Nanobody variants against the divalent-cation tolerance protein CutA

The nanobody covers a patch of CutA, a divalent-cation tolerance protein from Alphaproteobacteria, where two helices, a proline-containing loop and a set of strands lie side by side. The helices and loop offer nonpolar surface and exposed backbone, while the strands mix aromatic and acidic side chains. All structures and binding effects described here come from computed models of the complex, and none has been measured.

Target sequence: MSDPVELHVACPDADTGLLIARAAVEARLAACGNVLRGVTSVFRWEAAVEEDGEALLVLKTVSSRTAALTRLIRDQHPYDLPAITWHEIAADEATARWLCDETTDPELPQTGTDGQAEPATDVPR

Starting nanobody sequence: QVQLQESGGGLVQPGGSLRLSCAASGFNIILFEMSWVRQAPGEGREWVSDIKGVEGRTFYADSVKGRFTIARDNVKNTLYLLMDSLKSDDTAVYYCARAYYLGRSSRYVGYHWGQGTQVTVSS

Co-folded model of the target and the binder:
């Protein structure tokens, strides 16, 4: 079972964060996303220290999905070099199971009872 | 990889109409400010129209306001420019453009450009 992970990436605004979160959840690359508004970021760009208003996107996922989630974020993010970071987190058992379940493709029918899939049918003799 | 492919240009008479399309792939157009920009022969690029934000706010250059409509289909991931009441000075190559931010913040803007589609308005 993959370890629970919390992933962070800053966005230019909350709407961007929400759209990326939706894409990640729909693709089963994250179980949920939170968007924190009102973030002030301080960073260096081209030899100057800059400040910018941003939103912070927080995604909960599992370690086995972080590579694919990172690719989705880079493809959809309006920054060409978004800083994508994550760390492993402890989670209670029910939460860890939920994170795993939501980041796994829906199961195929498991009992293939073989051949039994019939139509069943009532075919009169 | 980001790709923008314009189509729908052609020769049209004054007063006519055209619909330009820009098929986008490698990104979701709702997440980006998308623009139409045109370049007439021997001139620099002139901004025509933008669409941005989830609600699809639209902006137009004064020279096209009331005649052109920018639209997007988020399901098909396609940007449109509906051009009505075309004039000879609308003759240009029309480019689809995606804005992006250089680096890790929204401070500086760069653009990805399509190949362009020719619109010629003449009798």
């Amino acid at each position: 079972m993959s370890d629970p992970v919390e992933l962070h990436v800053a966005c230019p605004d909350a709407d961007t964060g929400l759209l990326i979160a939706r894409a990640a959840v729909e693709a089963r690359l994250a179980a949920c996303g939170n968007v924190l508004r009102g973030v002030t970021s301080v960073f260096r760009w081209e030899a100057a220290v800059e400040e910018d208003g941003e939103a912070l996107l927080v995604l909960k996922t599992v370690s086995s999905r972080t590579a694919a989630l990172t690719r989705l974020i880079r493809d959809q993010h309006p920054y060409d070099l978004p800083a994508i970071t994550w760390h492993e987190i402890a989670a209670d058992e029910a939460t860890a199971r939920w994170l795993c379940d939501e980041t796994t493709d829906p199961e195929l029918p498991q009992t293939g009872t073989d051949g039994q899939a019939e139509p069943a049918t009532d075919v009169p003799r | 990889q980001v790709q923008l492919q314009e189509s729908g240009g052609g020769l049209v008479q004054p007063g006519g109409s055209l619909r330009l399309s820009c098929a986008a792939s490698g990104f979701n157009i709702i997440l980006f400010e998308m623009s139409w920009v045109r370049q007439a022969p021997g001139e620099g690029r002139e901004w025509v129209s933008d669409i941005k934000g989830v609600e699809g706010r639209t902006f137009y250059a004064d020279s096209v306001k009331g005649r052109f409509t920018i639209a997007r289909d988020n399901v098909k991931n396609t940007l449109y420019l509906l051009m009505d009441s075309l004039k000879s000075d609308d003759t240009a190559v029309y480019y689809c453009a995606r804005a992006y931010y250089l680096g890790r913040s929204s401070r500086y803007v760069g653009y990805h450009w399509g190949q362009g589609t020719q619109v010629t308005v003449s009798s």

Residues are numbered sequentially along each chain, without an antibody numbering scheme. In the starting model, Leu31 and Phe32 of the nanobody's CDR1 rest around target Gln76, and CDR2 lies near target Asp15. CDR3 covers the rest, with residues 100 to 104 following the target loop from Pro78 to Leu81 and residues 105 to 108 reaching the strands. This design is the first lead, and each variant is made from, and compared with, the current lead.

Y108R, in CDR3, is predicted to be damaging in the starting design. Binder Tyr108 lies against target Trp45, and with arginine in its place the complex cannot be modelled with confidence. Losing the contact between two aromatic rings may be the cost, although there is no reliable structure to confirm it. The lead is unchanged.

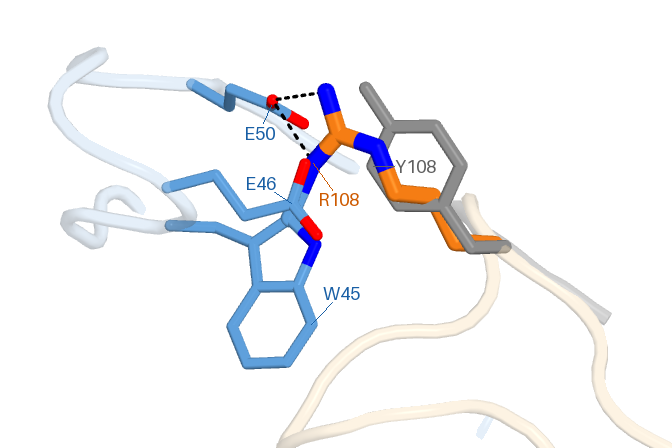
Y108R beside target Trp45, Glu46 and Glu50, with the old side chain in gray, the new one in orange and target residues in blue. Throughout, dashed lines are the polar contacts of just the one model drawn; the description keeps to bonds found in a majority of the models.

L31I, in CDR1, is expected to enhance affinity. Leucine touches target Thr16, Leu19 and Gln76, whereas isoleucine keeps the last two and exchanges Thr16 for Pro78. The two side chains have the same size and similar hydrophobicity, so the gain probably comes from shape, with a branch nearer the backbone fitting better where the helices meet the loop. This variant becomes the current lead.

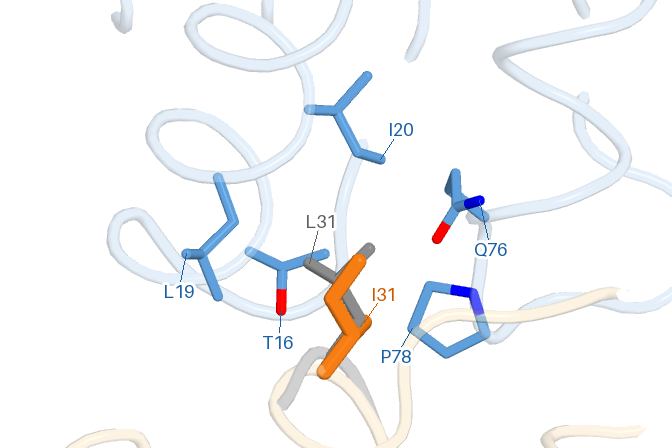
L31I among target Thr16, Leu19, Ile20, Gln76 and Pro78.

Y108R, now made alongside Ile31, is predicted to be tolerated, with no clear change. Arginine keeps the contact with target Trp45 and adds a salt bridge to target Glu46, while binder Arg107 gains contacts with target Phe43 and Trp45. These additions bring no net benefit, perhaps because they only compensate for the lost ring. The current lead keeps Tyr108.

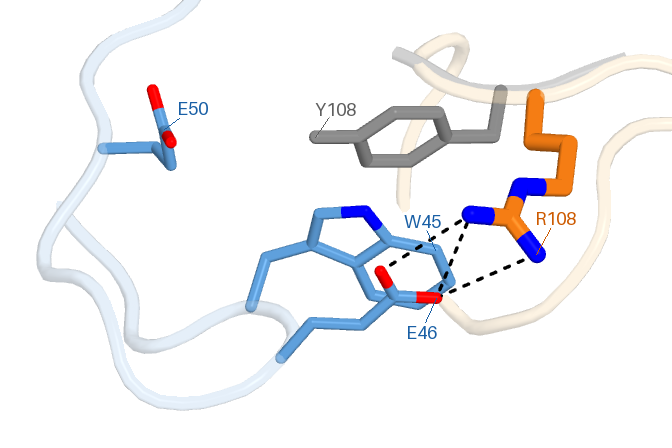
Y108R in the Ile31 background, shown with target Trp45, Glu46 and Glu50.

The CDR3 edit R107E is expected to reduce affinity. In the current lead, binder Arg107 forms a salt bridge with target Glu50 and a hydrogen bond to the backbone of target Glu51. The variant yields no dependable binding arrangement. A glutamate side chain cannot donate that hydrogen bond and would bring negative charge to an acidic strand, which is a likely explanation. Arg107 stays.

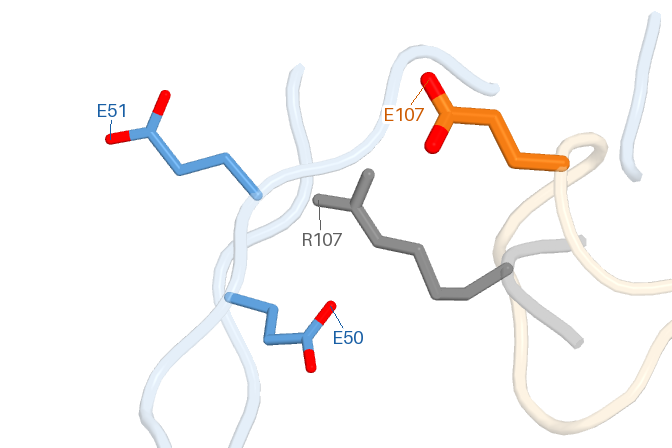
R107E laid onto the earlier design's pose, next to target Glu50 and Glu51.

One position earlier, S106K is predicted to be advantageous. Serine hydrogen-bonds to target Asp52 and reaches no further. With lysine the nanobody shifts on the target, and the longer side chain forms a salt bridge with Asp52, hydrogen-bonds to the backbone of target Pro12 and Gly53, and lies against target Pro12 and Tyr79. The site appears to use both parts of lysine, its hydrocarbon stem for packing and its charged tip for the surrounding oxygens. The edit is carried forward.

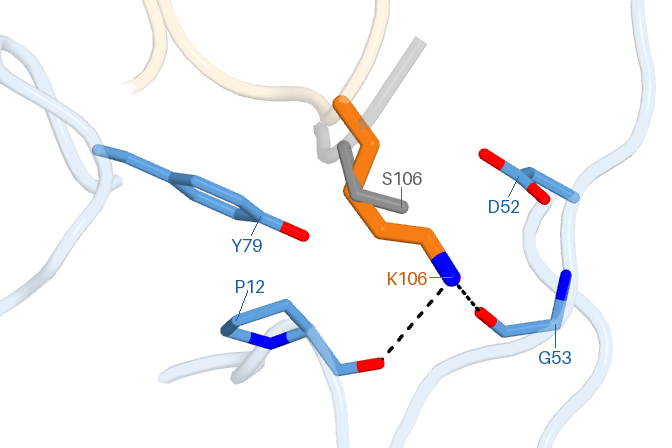
S106K with target Pro12, Asp52, Gly53 and Tyr79.

F27L, in CDR1, is predicted to be severely damaging. Both side chains only graze target Asp75 and Gln76, so the local contacts do not explain the result. The main differences appear in CDR3, where binder Gly103 and Arg104 lose their hydrogen bonds to the backbone of target Leu81. New contacts from binder Leu102 to target Trp45, and from Arg104 to target Phe43 and Glu54, do not make up the loss. Phe27 may support the nanobody's loops from within, and it is retained.

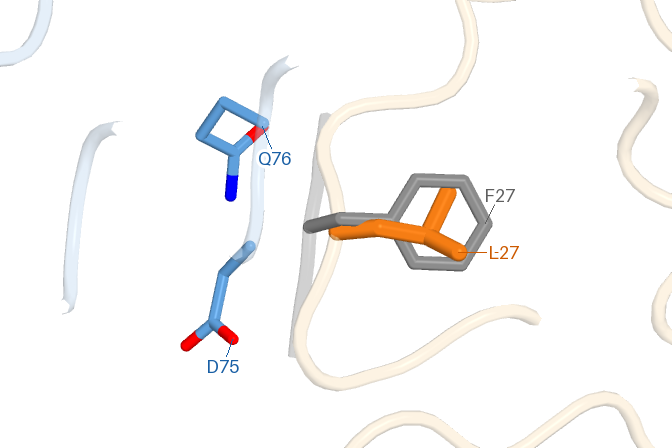
F27L near target Asp75 and Gln76, with the old binder laid onto the new pose.

I31F is expected to leave affinity about the same. Phenylalanine still touches target Leu19 and Gln76 but reaches Ile20 in place of Pro78. The nanobody moves, and binder Val54 trades target Asp15 for Leu19. This helical surface seems able to accommodate a larger hydrophobic group without rewarding it, and the current lead keeps Ile31.

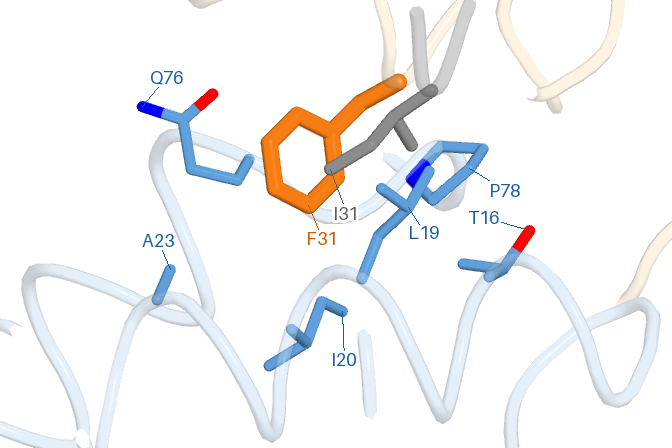
I31F against target Thr16, Leu19, Ile20, Ala23, Gln76 and Pro78.

L102I, in CDR3, is expected to enhance affinity. Leucine makes only glancing contact with target Asp80, and isoleucine brushes both Asp80 and target Trp45 as the nanobody settles into a different position. Such light contacts hardly account for the gain. One possibility is that the beta-branched side chain restricts the backbone between binder Tyr101 and Gly103, both of which hydrogen-bond to the target loop. Ile102 joins Ile31 and Lys106 in the current lead.

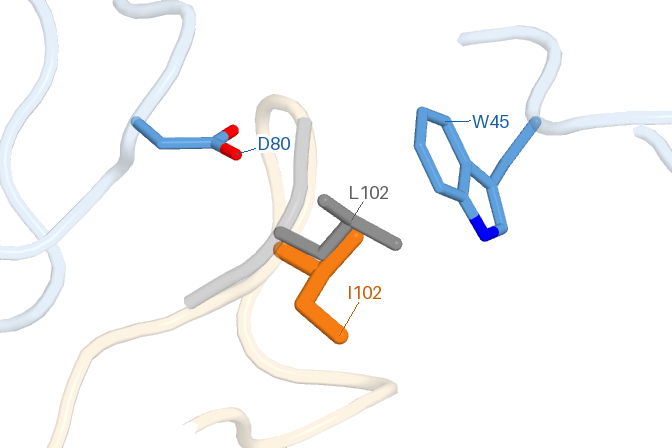
L102I with target Trp45 and Asp80.

Next to it, Y101I is predicted to be damaging. Isoleucine preserves the tyrosine's contacts with target Pro12, Pro78 and Tyr79, as well as its backbone hydrogen bonds to Pro78 and Asp80. The neighbours rearrange, however: binder Lys106 loses target Tyr79, Arg104 moves its packing from target Leu81 to Phe43 and Tyr79, and Ser105 picks up target Trp45. A broad ring probably fills this site better than a smaller branched group touching the same residues. Tyr101 is kept.

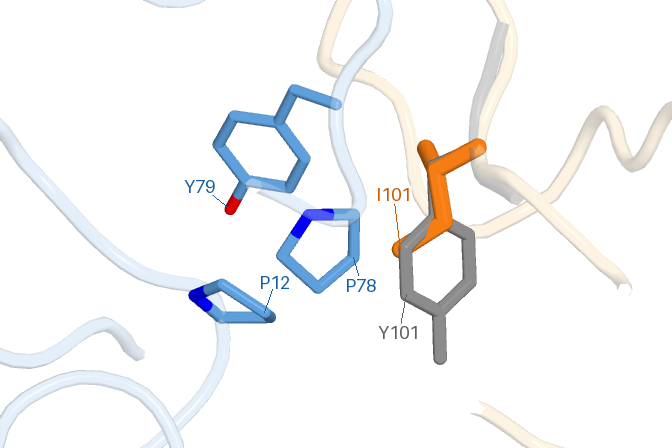
Y101I among target Pro12, Pro78 and Tyr79.

F32Y, in CDR1, is expected to reduce affinity. Phenylalanine rests on target Gln76, His77 and Pro78. Tyrosine adds hydrogen bonds to the backbone of Gln76 and His77 but gives up the packing on His77, and binder Gly103 loses its backbone-to-backbone bond with target Asp80. A hydroxyl has to shed water to enter an interface, and its new bonds may not repay both that cost and the disturbance to CDR3. The edit is dropped.

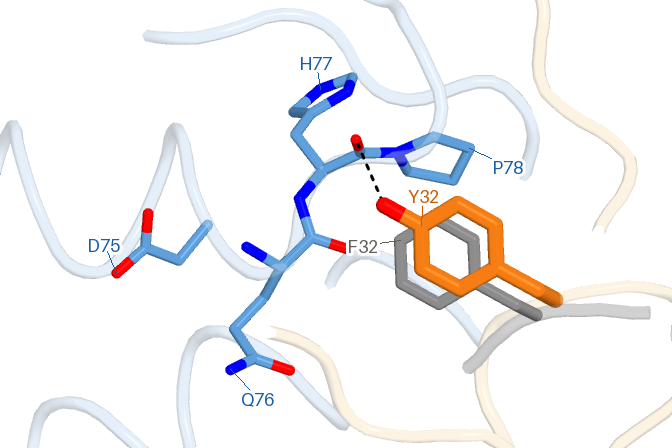
F32Y beside target Asp75, Gln76, His77 and Pro78.

K106H is predicted to be damaging. Histidine touches target Pro12 and Asp52 and keeps the hydrogen bond to the backbone of Gly53. It lacks the lysine's salt bridge to Asp52, its bond to the Pro12 backbone and its contact with target Tyr79. Histidine is shorter and mostly neutral, so this result, together with the serine comparison, suggests that the site favors reach combined with positive charge. Lys106 remains.

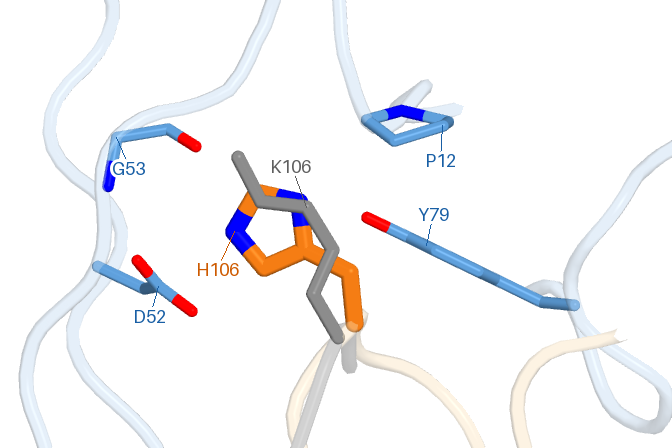
K106H with target Pro12, Asp52, Gly53 and Tyr79.

G103M, in CDR3, is expected to reduce affinity sharply. Glycine pairs its backbone with that of target Asp80 and Leu81. Methionine reaches target Trp45 and retains a hydrogen bond to Asp80, but the backbone pairing is gone and the nanobody shifts. Binder Tyr101 leaves target Pro78, Arg104 leaves target Leu81 for Phe43 and Glu54, and Arg98 gains a bond to the backbone of target Asp75. Having no side chain probably lets glycine bring the two loops close together, and the current lead keeps it.

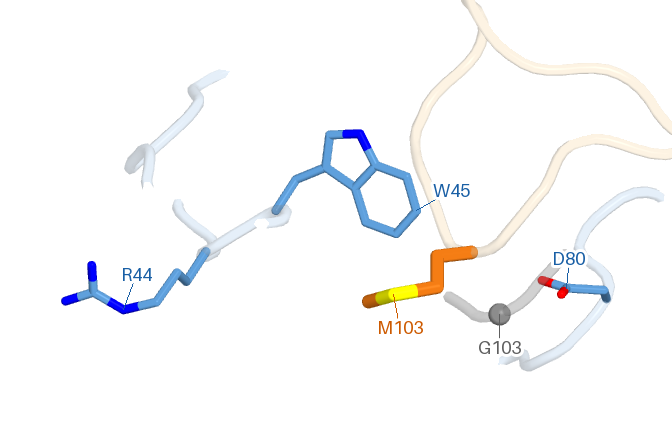
G103M near target Arg44, Trp45 and Asp80, with the old binder laid onto the new pose.

Y108R, made on the lead carrying L31I+L102I+S106K, is predicted to be advantageous. Arginine lies against target Trp45, as tyrosine does, and forms a salt bridge with target Glu46. Binder Arg107 also gains a contact with target Phe43 and a hydrogen bond to the backbone of Glu51. A flat, positively charged guanidinium group is well suited to a tryptophan with an acid beside it. Arg108 has the same partners here as in the variant where it made no difference, so the benefit may depend on how Ile102 and Lys106 position CDR3, though their roles cannot be separated. This variant becomes the current lead.

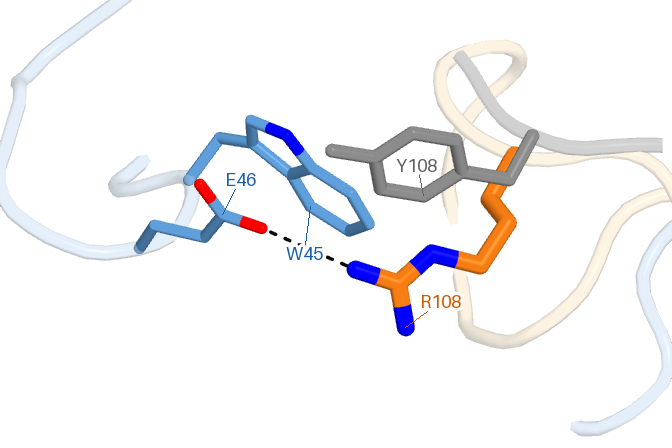
Y108R in the L31I+L102I+S106K background, shown with target Trp45 and Glu46.

Y101K is predicted to be highly damaging. Tyrosine sits among target Pro12, Pro78 and Tyr79, and with lysine there the nanobody has no trustworthy placement on the target. Isoleucine and lysine both remove the ring, but lysine would also put a charge into a largely nonpolar site, which may explain its larger penalty. The edit is not carried forward.

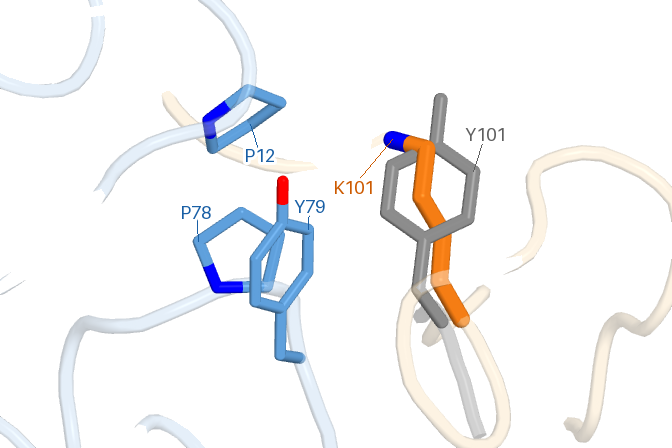
Y101K among target Pro12, Pro78 and Tyr79.

Y100F, in CDR3, is predicted to be tolerated, with essentially no effect. Either ring rests against target Asp80, which suggests that the hydroxyl contributes little. The current lead keeps Tyr100.

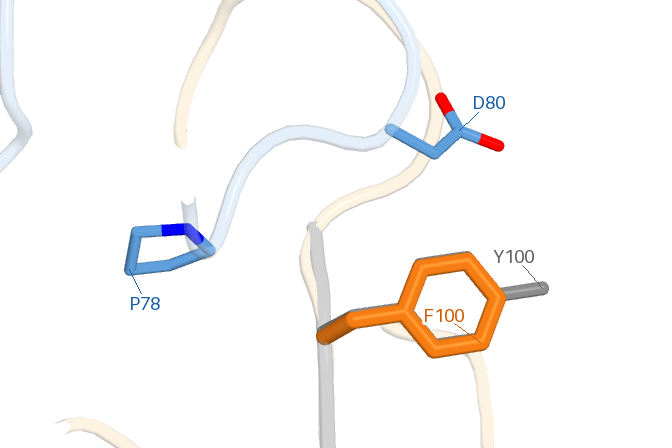
Y100F beside target Pro78 and Asp80.

The best design in the series is L31I+L102I+S106K+Y108R. It is predicted to bind far better than the starting nanobody, with moderate confidence in the modelled interface.

Final nanobody sequence: QVQLQESGGGLVQPGGSLRLSCAASGFNIIIFEMSWVRQAPGEGREWVSDIKGVEGRTFYADSVKGRFTIARDNVKNTLYLLMDSLKSDDTAVYYCARAYYIGRSKRRVGYHWGQGTQVTVSS

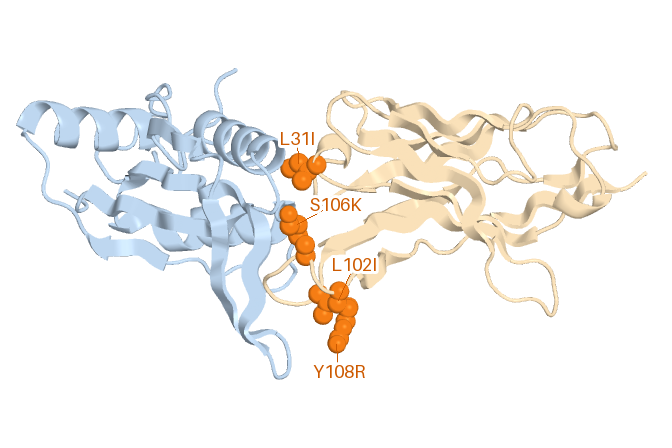
The whole final complex, with CutA in pale blue, the nanobody in pale orange and the side chains that differ from the start as orange spheres.

Against this surface of CutA, the predictions favor a CDR3 that pairs its backbone with the target loop from Pro78 to Leu81. That arrangement does best with an aromatic ring at binder position 101, isoleucine rather than leucine at 102 and glycine at 103, while position 100 accepts tyrosine or phenylalanine. Over the strands, they favor long, positively charged side chains that can both pack and form salt bridges: binder Lys106 with target Asp52, Arg107 with target Glu50, and Arg108 with target Trp45 and Glu46. The last of these helps only in the background carrying the other retained edits, so an edit that disappoints in one design can be worth testing in another.

In CDR1, the models prefer hydrophobic residues, with isoleucine or phenylalanine at 31 and phenylalanine at both 32 and 27, even though the latter hardly meets the target. They argue against an acid at 107, a shorter neutral residue at 106, a hydroxyl on the ring at 32, an aliphatic or charged residue at 101 and bulk at 103. Added contacts are a poor guide on their own, since the variants that gain them while losing the backbone hydrogen bonds to target Leu81 are predicted to bind far worse.